# Mutating a minibinder against a HEAT repeat protein

The target was a HEAT repeat domain-containing protein from Microbacteriaceae: MSCIRFNTKAQRDAMREDAAVLAAGDQAVLHLSPPVTESKITRLRLLAAHERASIRQTVASNLHAPHDLLESLAADPDAGVRGEVAKNPTSEPSLVERLSRDRDARVRCWAVLNPVLSPERVRELEGDRDAQVRRLAGWRIGAEQPA

The starting design was a 94-residue minibinder: SLKEKIKKKIEKVKKQAQSKKLFKIFKKLASFVIKKFEKGELDLEEVKKETKKLVKEYYPEASSFGKGLLAEIIMIFLRALIKLLEKYEKEKKQ

Predicted structure:
Amino acid sequence: MSCIRFNTKAQRDAMREDAAVLAAGDQAVLHLSPPVTESKITRLRLLAAHERASIRQTVASNLHAPHDLLESLAADPDAGVRGEVAKNPTSEPSLVERLSRDRDARVRCWAVLNPVLSPERVRELEGDRDAQVRRLAGWRIGAEQPA
Amino acid sequence: SLKEKIKKKIEKVKKQAQSKKLFKIFKKLASFVIKKFEKGELDLEEVKKETKKLVKEYYPEASSFGKGLLAEIIMIFLRALIKLLEKYEKEKKQ
Repeated sequence: MSCIRFNTKAQRDAMREDAAVLAAGDQAVLHLSPPVTESKITRLRLLAAHERASIRQTVASNLHAPHDLLESLAADPDAGVRGEVAKNPTSEPSLVERLSRDRDARVRCWAVLNPVLSPERVRELEGDRDAQVRRLAGWRIGAEQPA
Repeated sequence: SLKEKIKKKIEKVKKQAQSKKLFKIFKKLASFVIKKFEKGELDLEEVKKETKKLVKEYYPEASSFGKGLLAEIIMIFLRALIKLLEKYEKEKKQ
């Protein structure tokens, strides 16, 4: 009937530990060895290929993620990862515009709220097939335009 | 006047929100922003942090995705308010 997998304590601890290592690594690496910046970027690139989407999402949300990494994560099979790229304020405008056409409405929701998305594209999203995307586009237009 | 322009913006948000909760959060944050702005202490990161805090408080049952969207929607309205305040301050210095 259904295949329900229960996360073990070890699996949950590993997920939390992976996220904590990413955050703590920035702090610890700065004080432990040179070249600190290269180690941080190398670690981000390794984690971007991680099997767990939650880890790749953390990379996609990182404000220091290299732009080529964000480009590859924008094509990620997981909509959550693509959504984090669409949300990331450092993503290039062309990348956010592509994600505003994403098949998953959640990704388009983040794209329409990203300030780098052009006003012209936002107005087009008022005709989006998803009601939430249309609503967000209308709210953004109303907030950014005077009466 | 600035007071009339702020009132007009708040009424626009009230109509757009179509939600008592969302509007309540916006009102609290608008007051917070105006107070900080008048003291010369406005910090956008602090405003973002307070926005997320209030969204968690008023929408405890919402998903992480939903809370994130609500916070960003509110920030769009607050950034528009901040622009209005900055424009008024610039004109007042003339």

The site was mostly helical, with a hydrophobic patch formed by target W110, L113, L136 and W139. Binder helix 4 lay along it, while helix 1 reached target W139 and G142. All structures were computer models, and effects on binding were predicted from them, not measured. Each variant was made from and compared with the reference, the best design up to that point.

1. K49→F replaced a helix 3 lysine that had no stable target contact. Predicted binding was essentially unchanged, and the starting design remained the reference. The phenylalanine found no partner either, although the pose shifted and binder E72 left target W110.

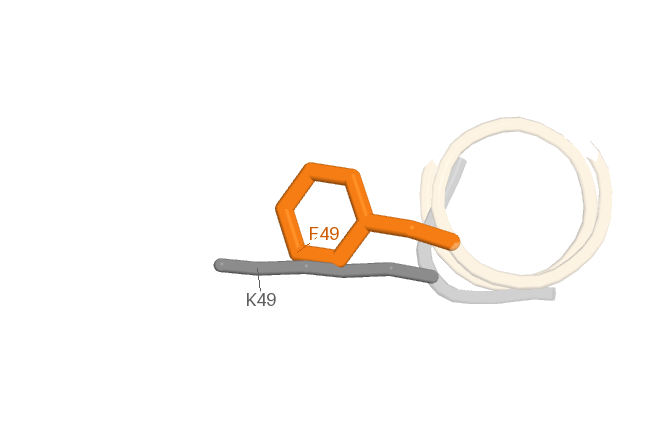
K49→F, old side chain gray and new orange, with no target residue (otherwise blue) near enough to draw. The close-ups each come from a single predicted structure, whose polar contacts are dashed; the discussion ignores those that don't recur across predictions.

2. Q16→L changed a helix 1 glutamine whose backbone hydrogen-bonded to target W139. It made little difference to predicted binding and was dropped. Leucine rested against target G142 but lost the hydrogen bond, perhaps an even trade.

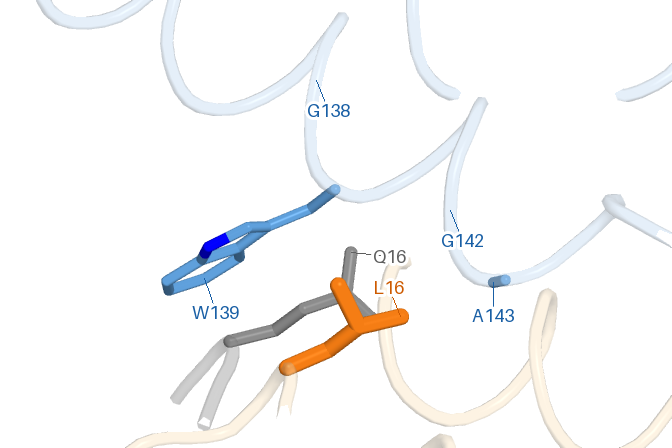
Q16→L beside target G138, W139, G142 and A143.

3. F77→L shrank a helix 4 residue that touched target A143. This was predicted to boost binding, and the variant became the reference. Binder L77 and I76 both gained target W139, while I76 left target R140 and binder K12 lost its hydrogen bond to target G142. The smaller side chain may have let the helix settle against the tryptophan.

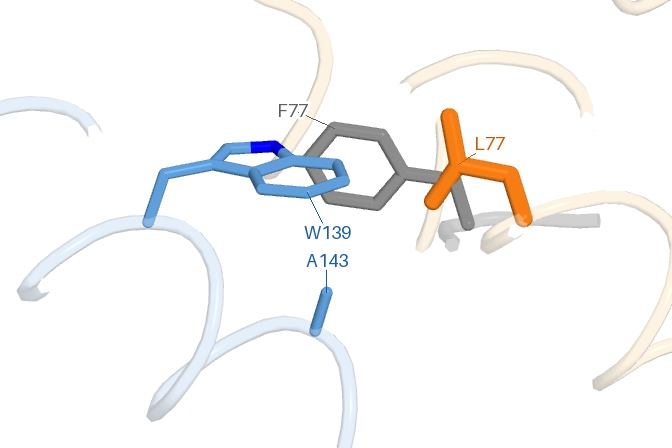
F77→L beside target W139 and A143.

4. K49→F, outside the interface, was paired with I73→M in helix 4, where isoleucine touched target L113 and W139. The pair was predicted to boost binding and was kept. M73 added target L136, and binder Q16 engaged target W139 and G142 more fully. Since K49→F alone had been neutral, the likelier cause was the long, flexible methionine reaching further across the patch.

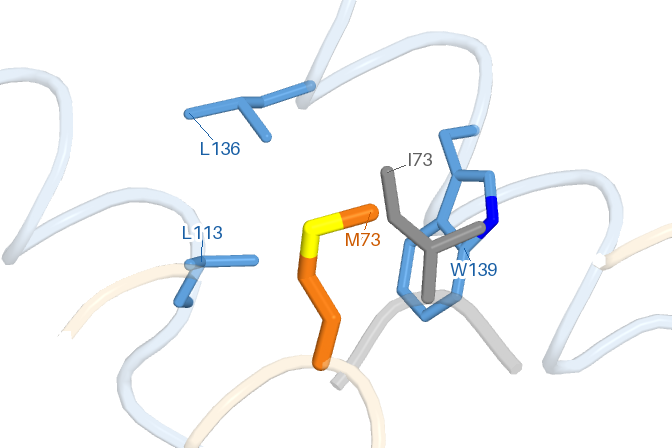
I73→M beside target L113, L136 and W139.

5. E46→D shortened a helix 3 glutamate with no lasting target contact. Predicted binding held level, so the reference stood. Aspartate kept the charge and likewise found no partner, which probably explained the result.

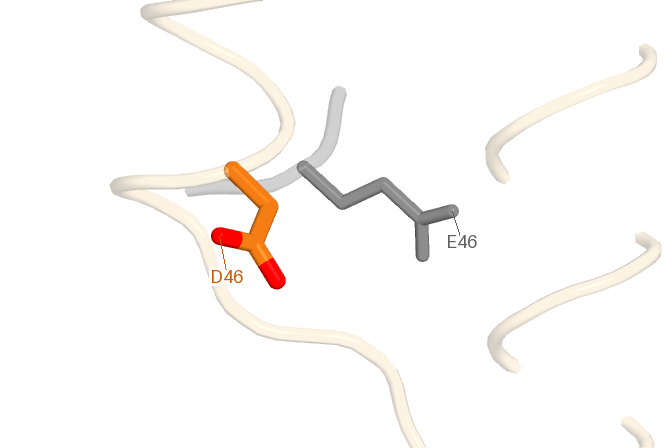
E46→D, with no target residue near enough to draw.

6. E46→D returned with A80→Q in helix 4; neither original residue engaged the target. With no appreciable change in predicted binding, both were set aside. Q80 reached target E144, but this contact between polar side chains apparently added little.

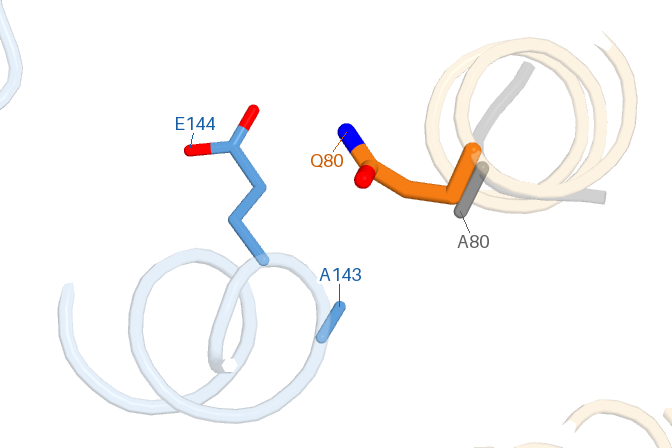
A80→Q beside target A143 and E144.

7. K15→R and Q16→L in helix 1 accompanied L84→I in helix 4. Only Q16 had contacts, touching target W139, G142 and A143 and hydrogen-bonding with W139. Predicted binding stayed about the same, and the reference was retained. L16 kept G142 and A143 but lost W139, a loss possibly offset by a new hydrogen bond from binder K9 to the target A143 backbone.

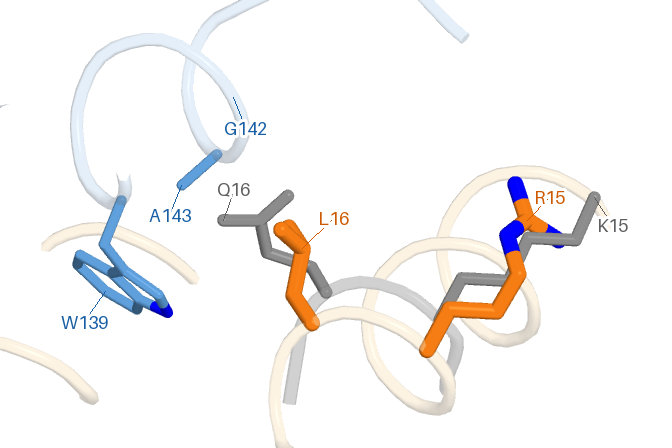
Q16→L and K15→R with target W139, G142 and A143.

8. K12→M replaced a helix 1 lysine that hydrogen-bonded to the target backbone at G142 and Q145, and G68→F replaced a helix 4 glycine that grazed target W110. Together they were predicted to diminish binding sharply and were discarded. No reliable complex emerged. Methionine could not donate the lysine's hydrogen bonds, and phenylalanine may have crowded W110; either could have been responsible.

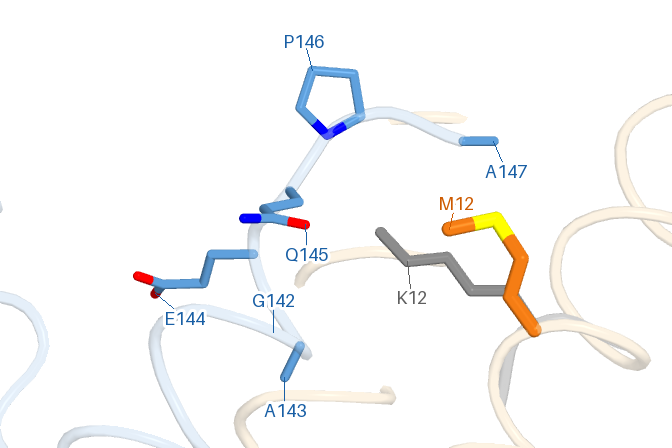
K12→M laid onto the reference pose, with target G142 through A147.

9. Q16→L, at the contact with target W139, G142 and A143, was combined with A71→V and A80→Q, at helix 4 positions lacking stable contacts. A predicted boost in binding made this the reference. L16 kept its backbone hydrogen bond to W139 and touched G142 and A143, Q80 met target E144, and binder E45 gained target L63. V71 made no contact. The other two mutations had appeared in neutral variants, so the contacts left the cause unclear.

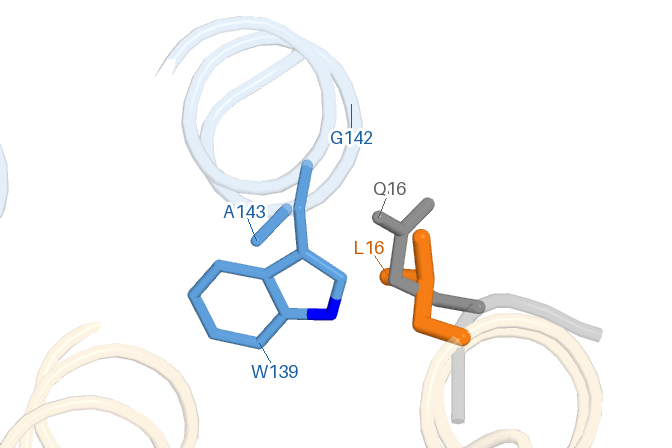
Q16→L beside target W139, G142 and A143.

10. L69→I and M73→I altered the middle of helix 4. Both old residues touched target L113 and L136, with L69 also on target W110 and M73 on target W139. The pair was predicted to diminish binding and was not kept. I69 retained its partners, but I73 lost L136, the pose shifted, and binder I76 left target R140 and E144. Isoleucine, branched close to the backbone, may have fitted less well at either position.

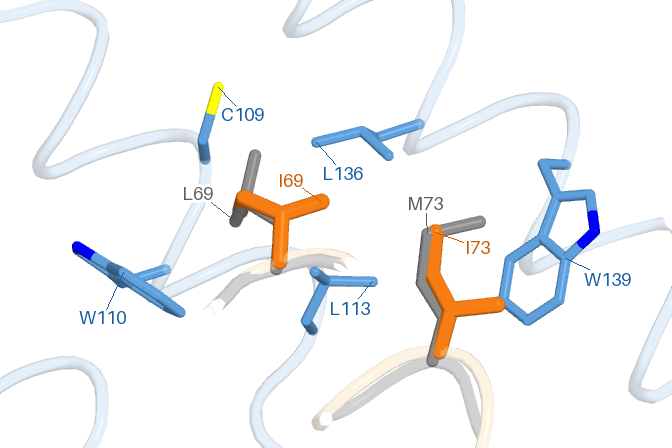
L69→I and M73→I with target C109, W110, L113, L136 and W139, the old binder laid onto the new pose.

11. K12→H, L16→F and F65→I came together. K12 had bonded to the target backbone, L16 had touched target G142 and A143, and F65 in helix 4 had covered target R106, C109 and W110. Binding was predicted to diminish, so the reference stayed. H12 still made hydrogen bonds and F16 kept leucine's contacts, but I65 only brushed W110, and binder L69 lost target L136. Losing the broad aromatic ring at 65 was a plausible cause, though it was not isolated.

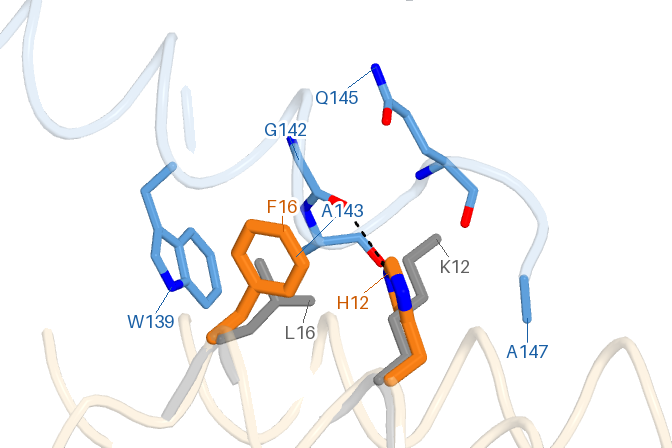
K12→H and L16→F with target W139, G142, A143, Q145 and A147, the old binder laid onto the new pose.

12. L16→F, facing target G142 and A143, was joined by K36→E in helix 2 and V47→I in helix 3, both outside the interface. Predicted binding scarcely moved, and none was adopted. F16 matched leucine's contacts, suggesting room for a ring but little reward. Binder K12 lost its hydrogen bonds to the target at no evident net cost.

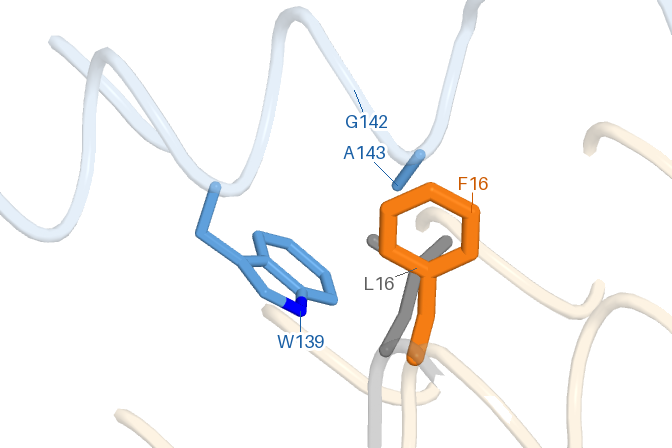
L16→F beside target W139, G142 and A143.

13. F65→N, M73→W and Q80→K changed the helix 4 residues lying on target R106, C109 and W110, on target L113, L136 and W139, and on target E144, respectively. This variant was predicted to diminish binding greatly and was rejected. It could not be placed reliably on the target. Lost hydrophobic surface at 65 or excess bulk at 73 could have contributed, but the three effects were inseparable.

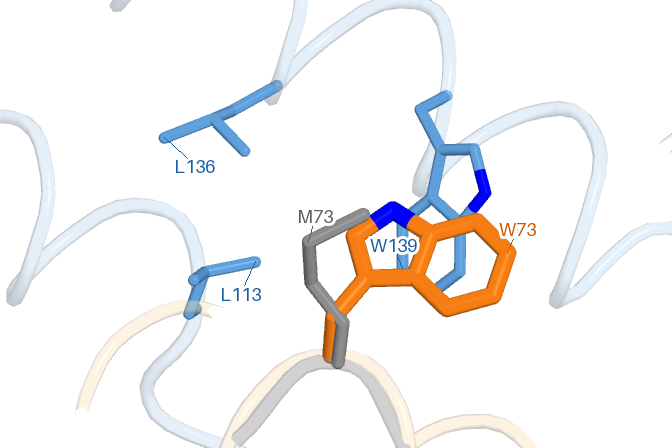
M73→W laid onto the reference pose, with target L113, L136 and W139.

14. K9→D and A17→L in helix 1, with L84→I in helix 4, replaced residues without stable target contacts. The combination was predicted to boost binding, and all three were carried forward. D9 grazed target A147, L17 grazed target W139, and I84 had no partner. Binder K12 moved a hydrogen bond from target G142 to A143 and touched A147, while binder L77 gained A143. The benefit may have been indirect, with no single mutation clearly responsible.

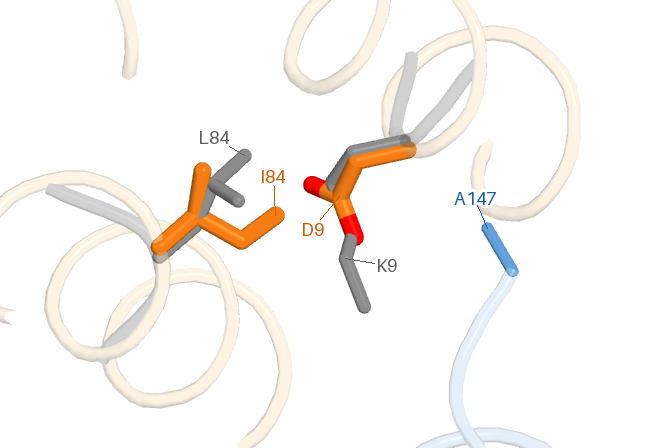
K9→D and L84→I with target A147, the old binder laid onto the new pose.

15. L16→V shortened the leucine resting on target G142 and A143. The mutation was predicted to diminish binding, so leucine stayed. Valine touched target W139 and A143 but not G142; binder K12 lost its hydrogen bonds, and binder E72 left target K87. A short, β-branched side chain may have seated helix 1 less well than the longer residues tried here.

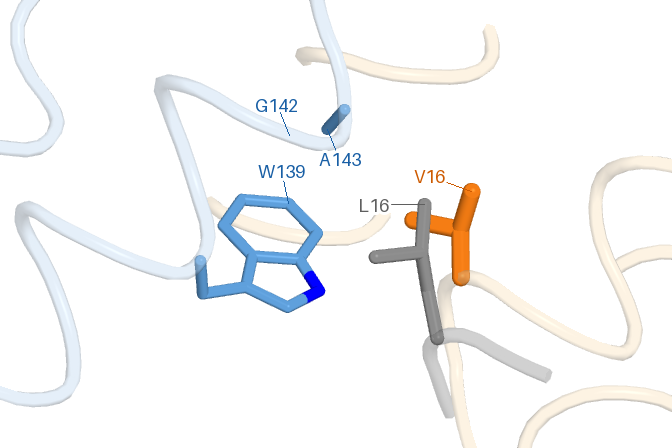
L16→V beside target W139, G142 and A143.

16. L16→Q restored the original residue at the same contact with target G142 and A143. Predicted binding was comparable, leaving the reference in place. Glutamine kept both partners and added packing and a hydrogen bond with target W139. Reach therefore seemed to matter more here than hydrophobicity.

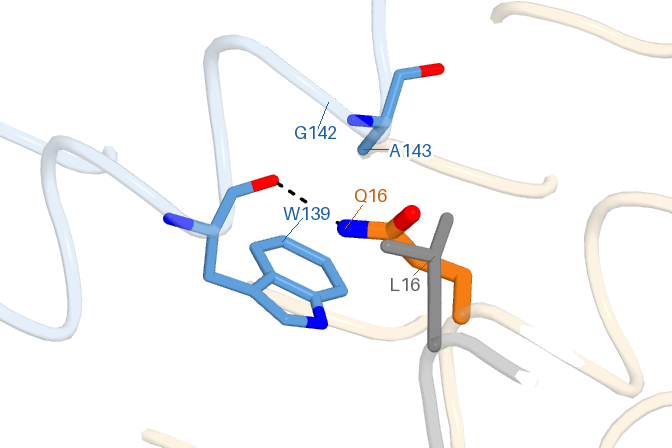
L16→Q beside target W139, G142 and A143.

17. K8→F in helix 1 came with S64→A and Q80→S in helix 4. K8 had brushed target A147, S64 had no stable partner, and Q80 had touched target E144. Diminished binding was predicted, and the set was dropped. F8 and A64 made no lasting contact, S80 only grazed target A143, and binder K12 and E72 lost packing against target A147 and K87, respectively. Several small losses around the rim may have added up.

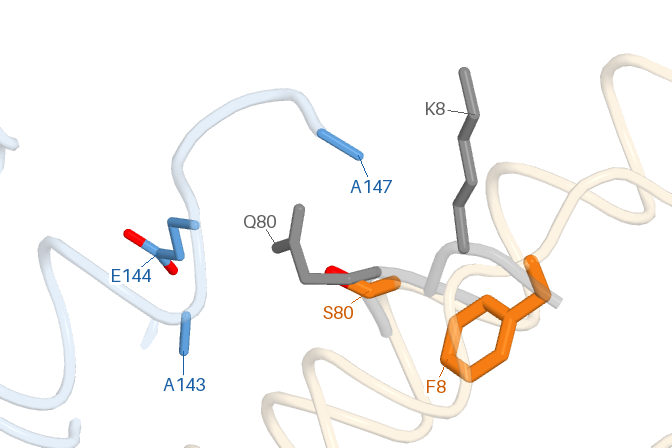
Q80→S and K8→F with target A143, E144 and A147.

18. F65→I, L70→F and E72→L all fell in helix 4. F65 had covered target R106, C109 and W110, E72 had touched target K87, W110 and L113, and L70 had no steady partner. The variant was predicted to diminish binding severely and was discarded. No dependable pose was found. Possible causes included losing the ring at 65, removing a negative charge beside target K87, or straining the binder's fold at 70.

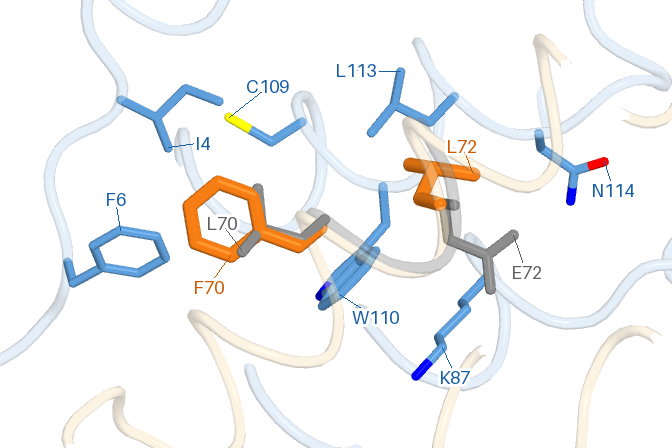
E72→L and L70→F laid onto the reference pose, with target residues including K87, W110 and L113.

The best design was variant 14, predicted to bind far better than the start. It carried K9→D, Q16→L, A17→L, K49→F, A71→V, I73→M, F77→L, A80→Q and L84→I.

Its sequence was: SLKEKIKKDIEKVKKLLQSKKLFKIFKKLASFVIKKFEKGELDLEEVKFETKKLVKEYYPEASSFGKGLLVEMIMILLRQLIKILEKYEKEKKQ

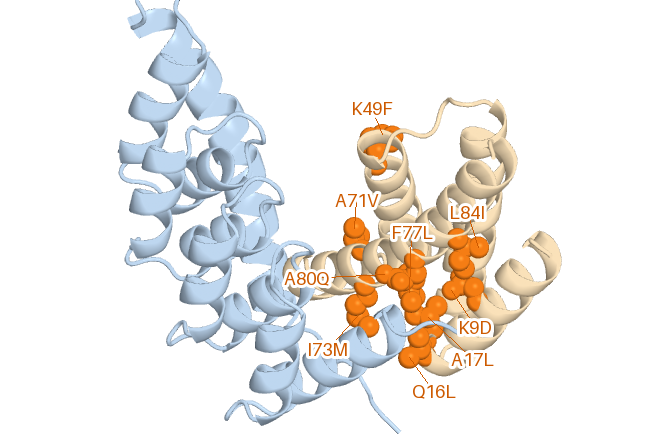
The final complex, target pale blue and binder pale orange, with side chains that differ from the start as orange spheres.

Against this target, the predictions favored a hydrophobic face on binder helix 4, with F65, L69, M73, I76 and L77 covering the patch from target W110 to W139. Leucine was preferred to phenylalanine at 77, and flexible methionine apparently to isoleucine at 73. An aromatic ring at 65 and glutamate at 72 seemed worth keeping, though both were changed only alongside other mutations. At the rim, binder K12 offered hydrogen bonds to the target backbone, binder Q80 reached target E144, and position 16 accepted leucine, glutamine or phenylalanine, all long enough to touch target G142. The predictions disfavored valine at 16 and, less certainly because the mutations came in groups, bulky rings at 68 or 73 and smaller side chains at 65.